# Redesigning an antibody Fv against a phage tail assembly protein

The target was a phage tail assembly protein from Pasteurellaceae.

Target sequence: MSNQAVETLKNLRVYTTYQLKHPVDLADGTRLTEINLRRLKGKDLGDFEEKRLDSKHEYQMVKFFVNRLSNLTFEDIDELDGIDINGLTVLIVDLLLEGKPKASES

Starting Fv, numbered sequentially along each chain: VH: QVQLVQSGAEVKKPGASVKVSCKASGYTFGFYFIHWVRQAPGQGLEWMGYIFLNLGYAKYNEKFRGKATMTSDTSASTAYMELSSLRSDDTAVYYCARLALLSLALEYWGQGTTVTVSS VL: DIVMTQSPSTLSASVGDRVTITCKASQDIRSYLAWYQQKPGKAPKLLISDASKLQSGVPSRFSGSGSGTEFTLTISSLQPDDFATYFCQQVKYSQPTFGQGTKLEIK

Predicted starting complex, target first:
């Protein structure tokens, strides 16, 4: 499989990209400037529901979805600037509120 | 406990504008998505949009774009909604409510602000 | 838009009755549904989230059930405090939308 075909498959998985206001250097030596998020799937919602978080664990919810929809570890997410956590939270809530009905219903 | 306290009732003439406030209190850190919901006399609830207090990011029901302008003062933990070019059919109770992030339901509601538009 | 349709629009009942209010969604919303109670002159109060999760402080005589497109709110033994208007809301798909309401009146 060519490098171009691999990049094309990666790009097909990206639904939206968040540009960091404050880039960070990750533990693996990479410099993170953007976070690529894939689309939310039914399994992601089901797995989240099984965690049984209560209302005081709102940051844990944000970490769950950022970790699930991107390639960032929980530790990577904890290193992000607060402004960027807030920006990601808007994207996640928009994904949750603006989701479409199941494809089989169209 | 989160409390949402709204500004008092307003009586306005057609063509005027009004700015309703919604102050959040009793919180420390949190993600405050403040939704605005209107209820015309004798009618049901209608979603108008939300503002994320933490960033001032607003998202509108397109029906109310141009009529409603949502702003915030993050340092005062306060959301605002301005209604412009008021008409008699803008007469309603306007509620603010905080989204419960985990359920996406509106868990905490302000007491409502009655806006009456009469000539 | 997902249209939420409640039935009945008005329900007359007596203290002690078991009452059921139905909410239908125009599309499958899984379990992303909330129920609210509103008394005259008051803000709505969240009763149930996620179709069946009773909110803290809500009496156990209230229950919710359903998934997909059909949902019910049940009050097992009606109390004087329960005469109010009830709204369902789909909370996720498209923009949030409310049912038109069910007014529960004393017979």
């Amino acid at each position: 499989m060519s490098n171009q075909a691999v990049e094309t498959l990666k790009n097909l998985r990206v639904y939206t990209t968040y540009q960091l206001k404050h880039p960070v250097d990750l533990a693996d030596g990479t410099r993170l400037t953007e976070i690529n998020l894939r689309r939310l799937k039914g399994k992601d919602l089901g797995d989240f529901e099984e965690k049984r978080l209560d209302s005081k664990h709102e940051y844990q919810m944000v970490k769950f979805f950022v970790n699930r929809l991107s390639n960032l570890t929980f530790e990577d997410i904890d290193e992000l600037d607060g402004i960027d956590i807030n920006g990601l939270t808007v994207l996640i809530v928009d994904l949750l509120l603006e989701g479409k009905p199941k494809a089989s219903e169209s | 406990q989160v409390q949402l306290v709204q500004s008092g009732a307003e009586v306005k003439k057609p063509g005027a504008s009004v700015k309703v406030s919604c102050k959040a209190s009793g919180y420390t850190f949190g993600f405050y998505f403040i939704h605005w919901v209107r209820q015309a006399p004798g009618q049901g609830l209608e979603w108008m949009g939300y503002i994320f207090l933490n960033l001032g990011y607003a998202k509108y029901n397109e029906k109310f774009r141009g009529k409603a302008t949502m702003t915030s003062d993050t340092s005062a933990s306060t959301a605002y909604m301005e209604l412009s070019s008021l008409r008699s059919d803008d007469t309603a109770v306007y509620y603010c409510a905080r989204l419960a992030l985990l359920s996406l339901a509106l868990e905490y509601w302000g007491q409502g602000t009655t806006v009456t538009v009469s000539s | 838009d997902i249209v939420m349709t409640q039935s009945p629009s008005t329900l007359s009942a007596s203290v002690g009755d078991r009452v059921t209010i139905t909410c239908k969604a125009s599309q499958d919303i899984r379990s992303y549904l909330a129920w609210y109670q509103q008394k005259p002159g008051k803000a709505p109060k969240l009763l149930i989230s996620d179709a069946s999760k009773l909110q803290s402080g809500v009496p156990s005589r209230f229950s919710g059930s359903g998934s997909g497109t059909e949902f019910t709110l049940t009050i097992s033994s009606l109390q004087p405090d329960d005469f109010a208007t009830y709204f369902c809301q789909q909370v996720k798909y498209s923009q949030p939308t409310f049912g038109q309401g069910t007014k529960l009146e004393i017979k």

All structures and effects on binding were computed from a model's assessment of the interface, and none was measured.

## Design 1: light Y93D

Light Y93, in CDR-L3, lay against target G99, K100 and P101. The modeled complex suggested that Y93D left binding about the same as at the start. The aspartate only grazed target L97, E98 and G99, so the ring's contacts were probably dispensable. The starting design was retained.

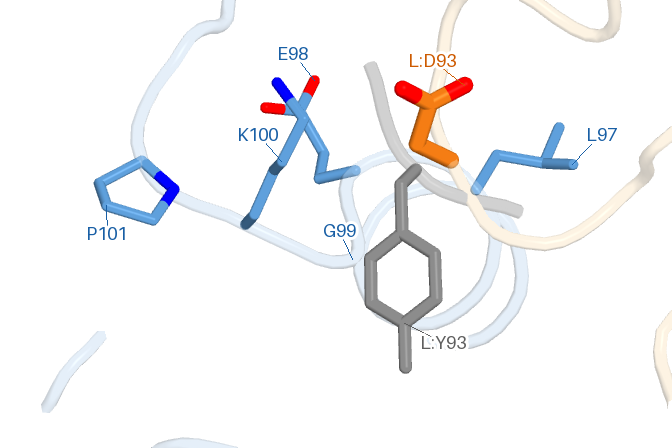
Light Y93D beside target L97 to P101, with the old side chain gray, the new one orange and target residues blue. Throughout, dashed lines are the polar contacts of just the one model drawn; the text follows the consensus of the predictions, so the two can differ.

## Design 2: heavy F33Y and L102V

Heavy F33 (CDR-H1) touched target T89, V90 and V93, while heavy L102 (CDR-H3) met target F48, L53, D54, S55 and M61. Predicted binding by this variant far surpassed that of the starting design, and both replacements were kept.

The tyrosine retained target T89 and V93, and the valine contacted target L53, S55, E58 and M61. The shorter side chain may have seated CDR-H3 more comfortably, but neither replacement was tested alone.

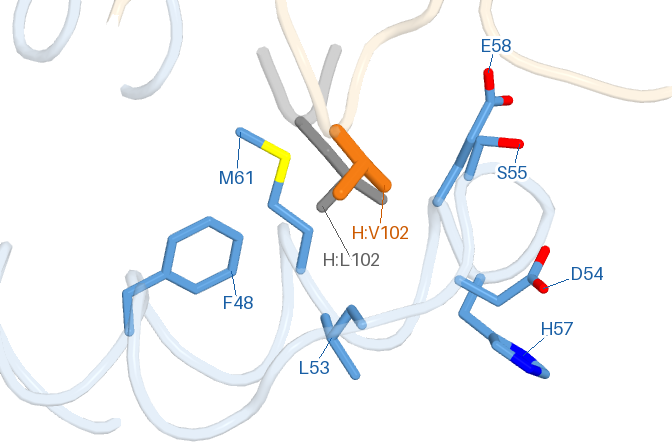
Heavy L102V among target F48, L53, S55, E58 and M61.

## Design 3: light K92R and S94L

In CDR-L3, light K92 now only brushed target L45, L96 and L97, and light S94 shared a backbone hydrogen bond with target L97. With both replacements in place, the binder was predicted to outbind the best design so far, and both were carried forward.

The arginine hydrogen-bonded to the backbone of target L96. The leucine preserved the bond to target L97 and added hydrophobic packing against it. Either could have supplied the gain.

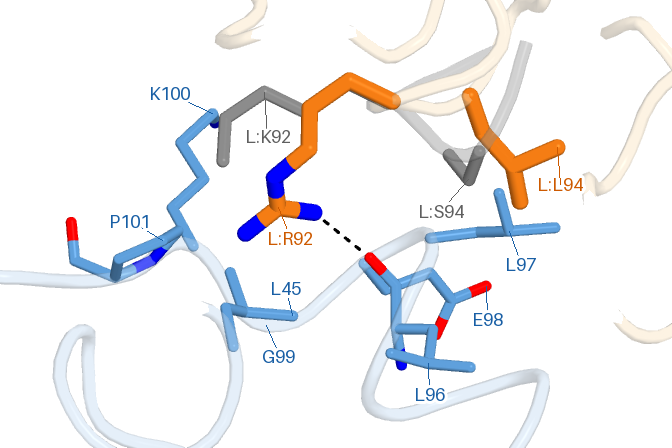
Light K92R and S94L near target L96 and L97.

## Design 4: heavy L99W

Heavy L99, in CDR-H3, scarcely reached target E58. The model suggested that L99W greatly loosened binding relative to the best design so far. The tryptophan reached target V93 and L97, but hydrogen bonds from heavy Y50 to target D94 and from light R92 to target L96 disappeared. Its bulk probably disturbed the surrounding fit.

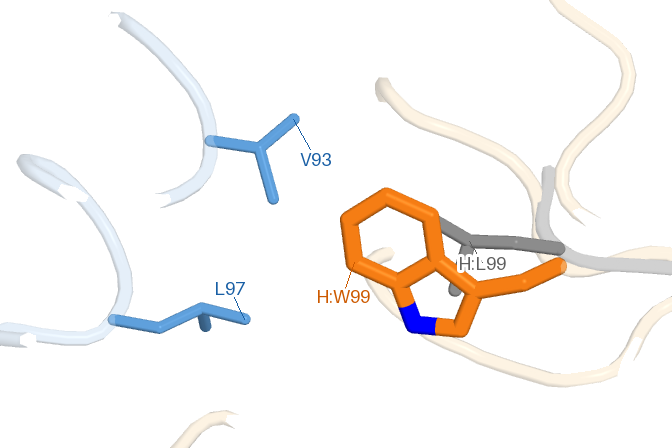
Heavy L99W with target V93 and L97.

## Design 5: heavy N54S and light R92Q

Heavy N54 (CDR-H2) touched and hydrogen-bonded to target N86, and light R92 bonded to the backbone of target L96. Computed binding fell far behind that of the best design so far.

The shorter serine hardly reached target N86, and the glutamine rested against target K100. Losing either hydrogen bond could have been costly.

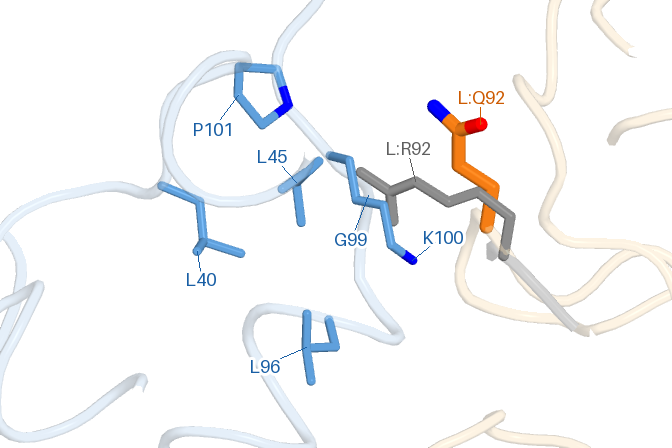
Light R92Q near target L96 and K100.

## Design 6: heavy F31I and Y33F

Heavy F31 (CDR-H1) nestled among target E58, Y59, V62, I85 and T89, its backbone hydrogen-bonded to E58. Heavy Y33 touched target T89 and V93. With both replaced, the binder was predicted to fall well short of the best design so far.

The isoleucine kept only target T89, and although the restored phenylalanine regained target V90, the antibody shifted on the target. An underfilled pocket at heavy 31 was a plausible cause.

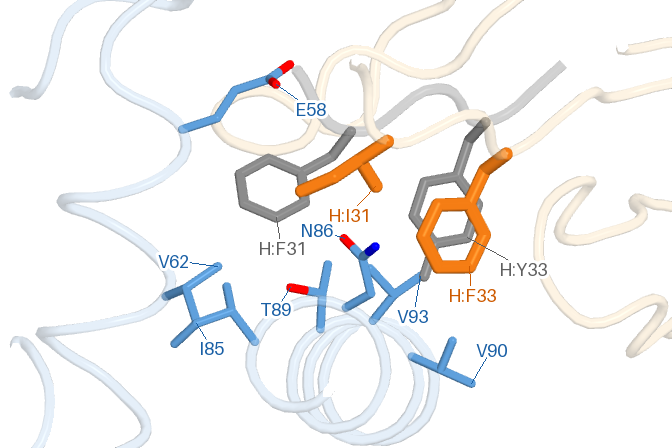
Heavy F31I and Y33F facing target E58, V62, I85, T89, V90 and V93.

## Design 7: heavy Y50N and light R92M

Heavy Y50 (CDR-H2) hydrogen-bonded to target D94, as light R92 did to the backbone of target L96. The modeled complex indicated weaker binding than for the best design so far.

Both bonds vanished. Asparagine was probably too short to reach, and methionine's side chain has no hydrogen-bond donor. Their separate costs remained unknown.

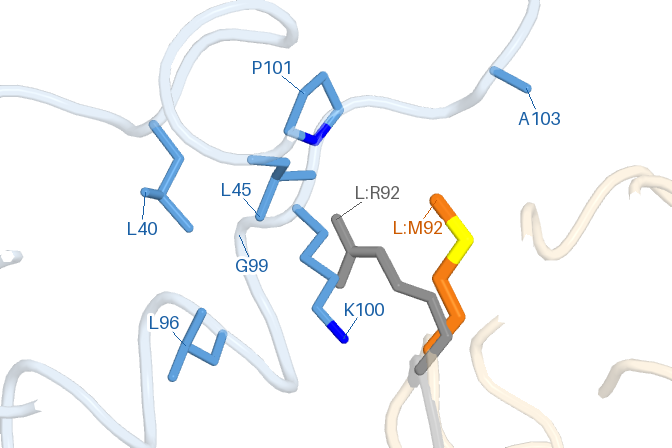
Light R92M near target L45, L96 and K100.

## Design 8: heavy G30T and V102I

Heavy G30 (CDR-H1) grazed target E58, while heavy V102 contacted target L53, S55, E58 and M61. Predicted binding trailed that of the best design so far by a wide margin.

The threonine found no stable partner. The isoleucine added target F48, but light R92 lost its hydrogen bond. Reduced backbone freedom at heavy 30 or crowding at heavy 102 might have been responsible.

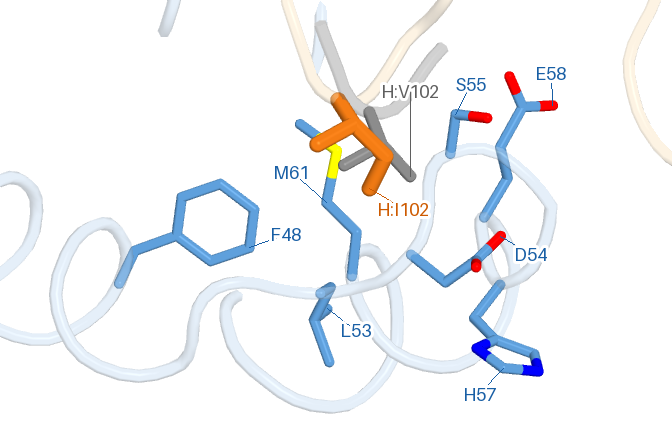
Heavy V102I among target F48, L53, S55, E58 and M61.

## Design 9: heavy L55F

Heavy L55, in CDR-H2, leaned on target I83 and N86. With L55F in place, the modeled binder appeared to greatly underperform the best design so far. The ring met target N86 and G87, while neighboring heavy N54 lost its hydrogen bond and packing with N86. The larger side chain may have displaced it.

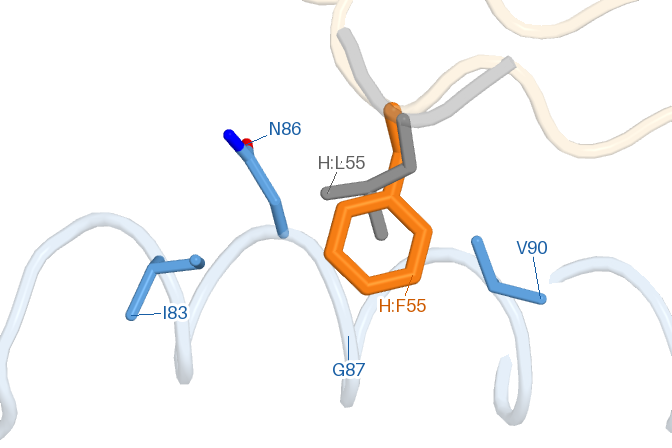
Heavy L55F beside target I83, N86 and G87.

## Design 10: light R30G

Light R30, in CDR-L1, lay against target L45 and formed a salt bridge with target E49. The model suggested that R30G made binding much looser than in the best design so far. Glycine held no lasting contact, implying that the arginine's charge, its packing, or both mattered on this helix.

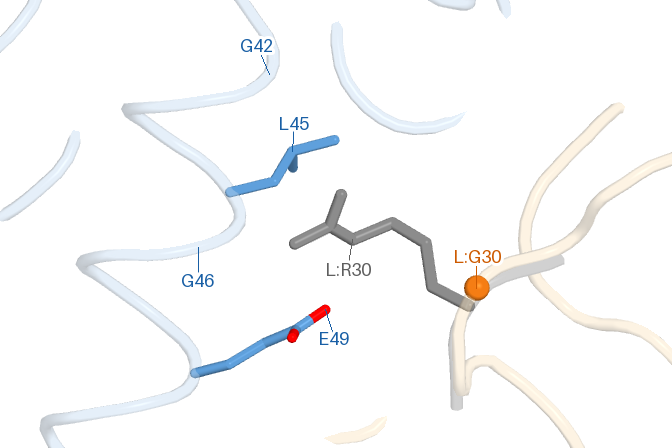
Light R30G opposite target L45 and E49.

## Design 11: heavy F31I

Heavy F31, which bridged target E58, Y59 and V62 on one helix and I85 and T89 on another, was now replaced alone. Predicted binding lagged far behind that of the best design so far.

Again only the contact with target T89 survived, and heavy N54 and light R92 lost their hydrogen bonds. Isoleucine, though hydrophobic, apparently lacked the ring's reach, which could also explain design 6.

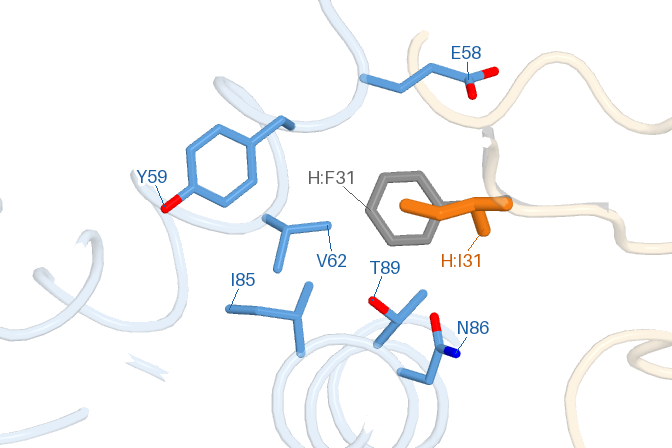
Heavy F31I among target E58, Y59, V62, I85 and T89.

## Design 12: heavy A100N

Heavy A100, in CDR-H3, had no consistent contact with the target. With A100N in place, the binder was expected to outbind the best design so far, and the replacement was kept.

The asparagine touched target S55 and hydrogen-bonded to its backbone. Loops often expose backbone groups, and the amide likely engaged one at little cost.

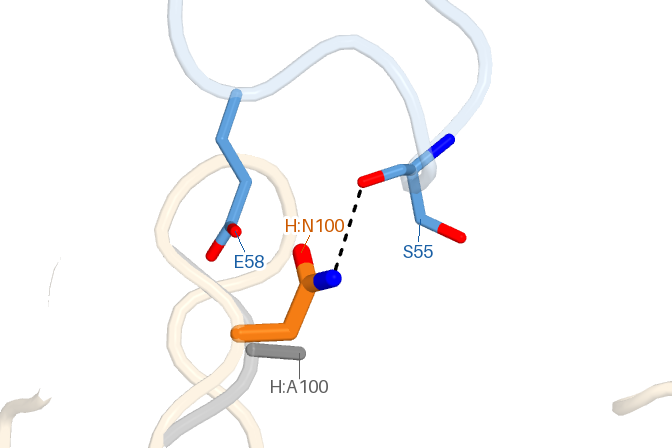
Heavy A100N with target S55 and E58.

## Design 13: heavy L55I

Heavy L55 still rested on target I83 and N86. The modeled complex suggested that L55I left binding essentially level with the best design so far, so leucine stayed. The isoleucine traded target I83 for V90 and, unlike phenylalanine, spared the heavy N54 hydrogen bond, probably because it matches leucine in size.

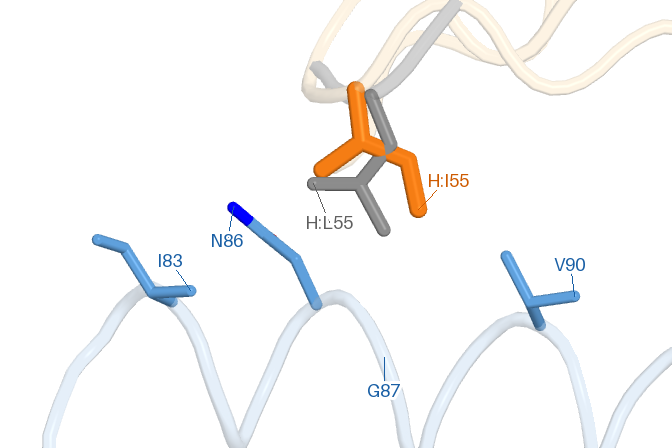
Heavy L55I beside target I83, N86 and V90.

## Design 14: heavy Y33L and light Y32R

Heavy Y33 covered target T89 and V93, while light Y32 (CDR-L1) touched and hydrogen-bonded to target E49. Computed binding trailed that of the best design so far.

The leucine kept only target V93. Despite its positive charge, the arginine formed no salt bridge with target E49 and merely skimmed target L45 and L96. Losing either tyrosine could have explained the decline.

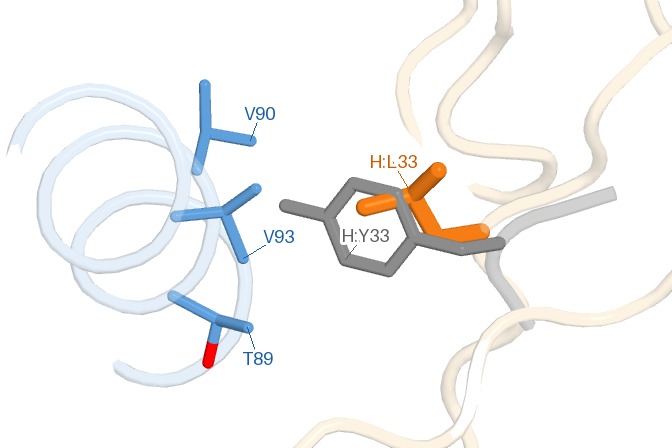
Heavy Y33L facing target T89, V90 and V93.

## Design 15: heavy V102Y and light L94V

Heavy V102 contacted target L53, S55 and E58, and light L94 touched target L97. With both replaced, the binder was predicted to perform far below the best design so far.

The new valine retained target L97. The tyrosine added target F48, H57 and M61, bonding to the H57 backbone, but heavy N100 and L101 lost their hydrogen bonds to target S55 and E58. The ring may have pushed CDR-H3 out of place, though the light replacement could have contributed.

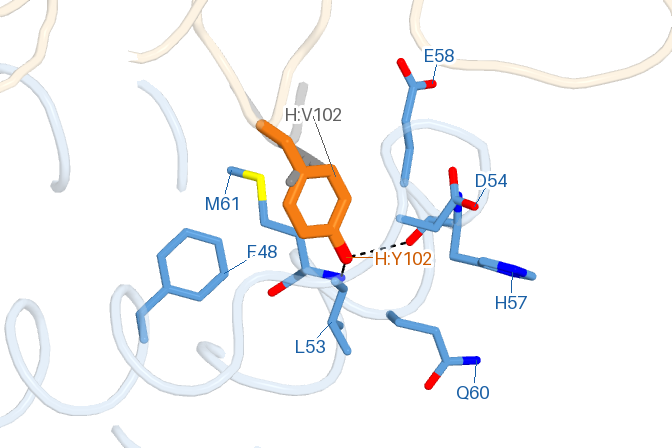
Heavy V102Y among target F48, L53, H57, E58 and M61.

## The final design

Design 12 was the best overall, with predicted binding far stronger than at the start. It carried heavy F33Y, A100N and L102V, plus light K92R and S94L.

Final sequence: VH: QVQLVQSGAEVKKPGASVKVSCKASGYTFGFYYIHWVRQAPGQGLEWMGYIFLNLGYAKYNEKFRGKATMTSDTSASTAYMELSSLRSDDTAVYYCARLNLVSLALEYWGQGTTVTVSS VL: DIVMTQSPSTLSASVGDRVTITCKASQDIRSYLAWYQQKPGKAPKLLISDASKLQSGVPSRFSGSGSGTEFTLTISSLQPDDFATYFCQQVRYLQPTFGQGTKLEIK

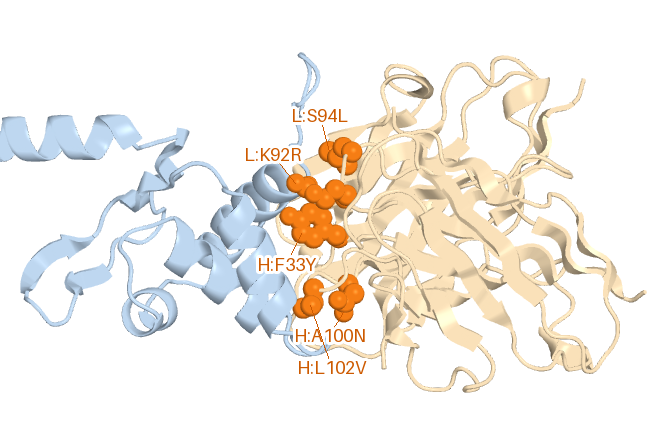
The whole final complex, with the target pale blue, the binder pale orange and side chains that differ from the start as orange spheres.

## What the target wanted from a binder

Judged from single replacements, the predictions favored an aromatic ring at heavy 31 between two target helices, arginine at light 30 beside target E49, asparagine at heavy 100 for the target S55 backbone, and leucine or isoleucine at heavy 55.

Paired replacements gave less certain support for tyrosines at heavy 33, heavy 50 and light 32, compact valine at heavy 102 and leucine at light 94. They also pointed to hydrogen bonds from heavy N54 to target N86 and from light R92 to target L96.

The predictions disfavored trimming heavy F31 or light R30, and placing bulky rings at heavy 55, 99 and possibly 102, where new contacts came at the expense of existing hydrogen bonds.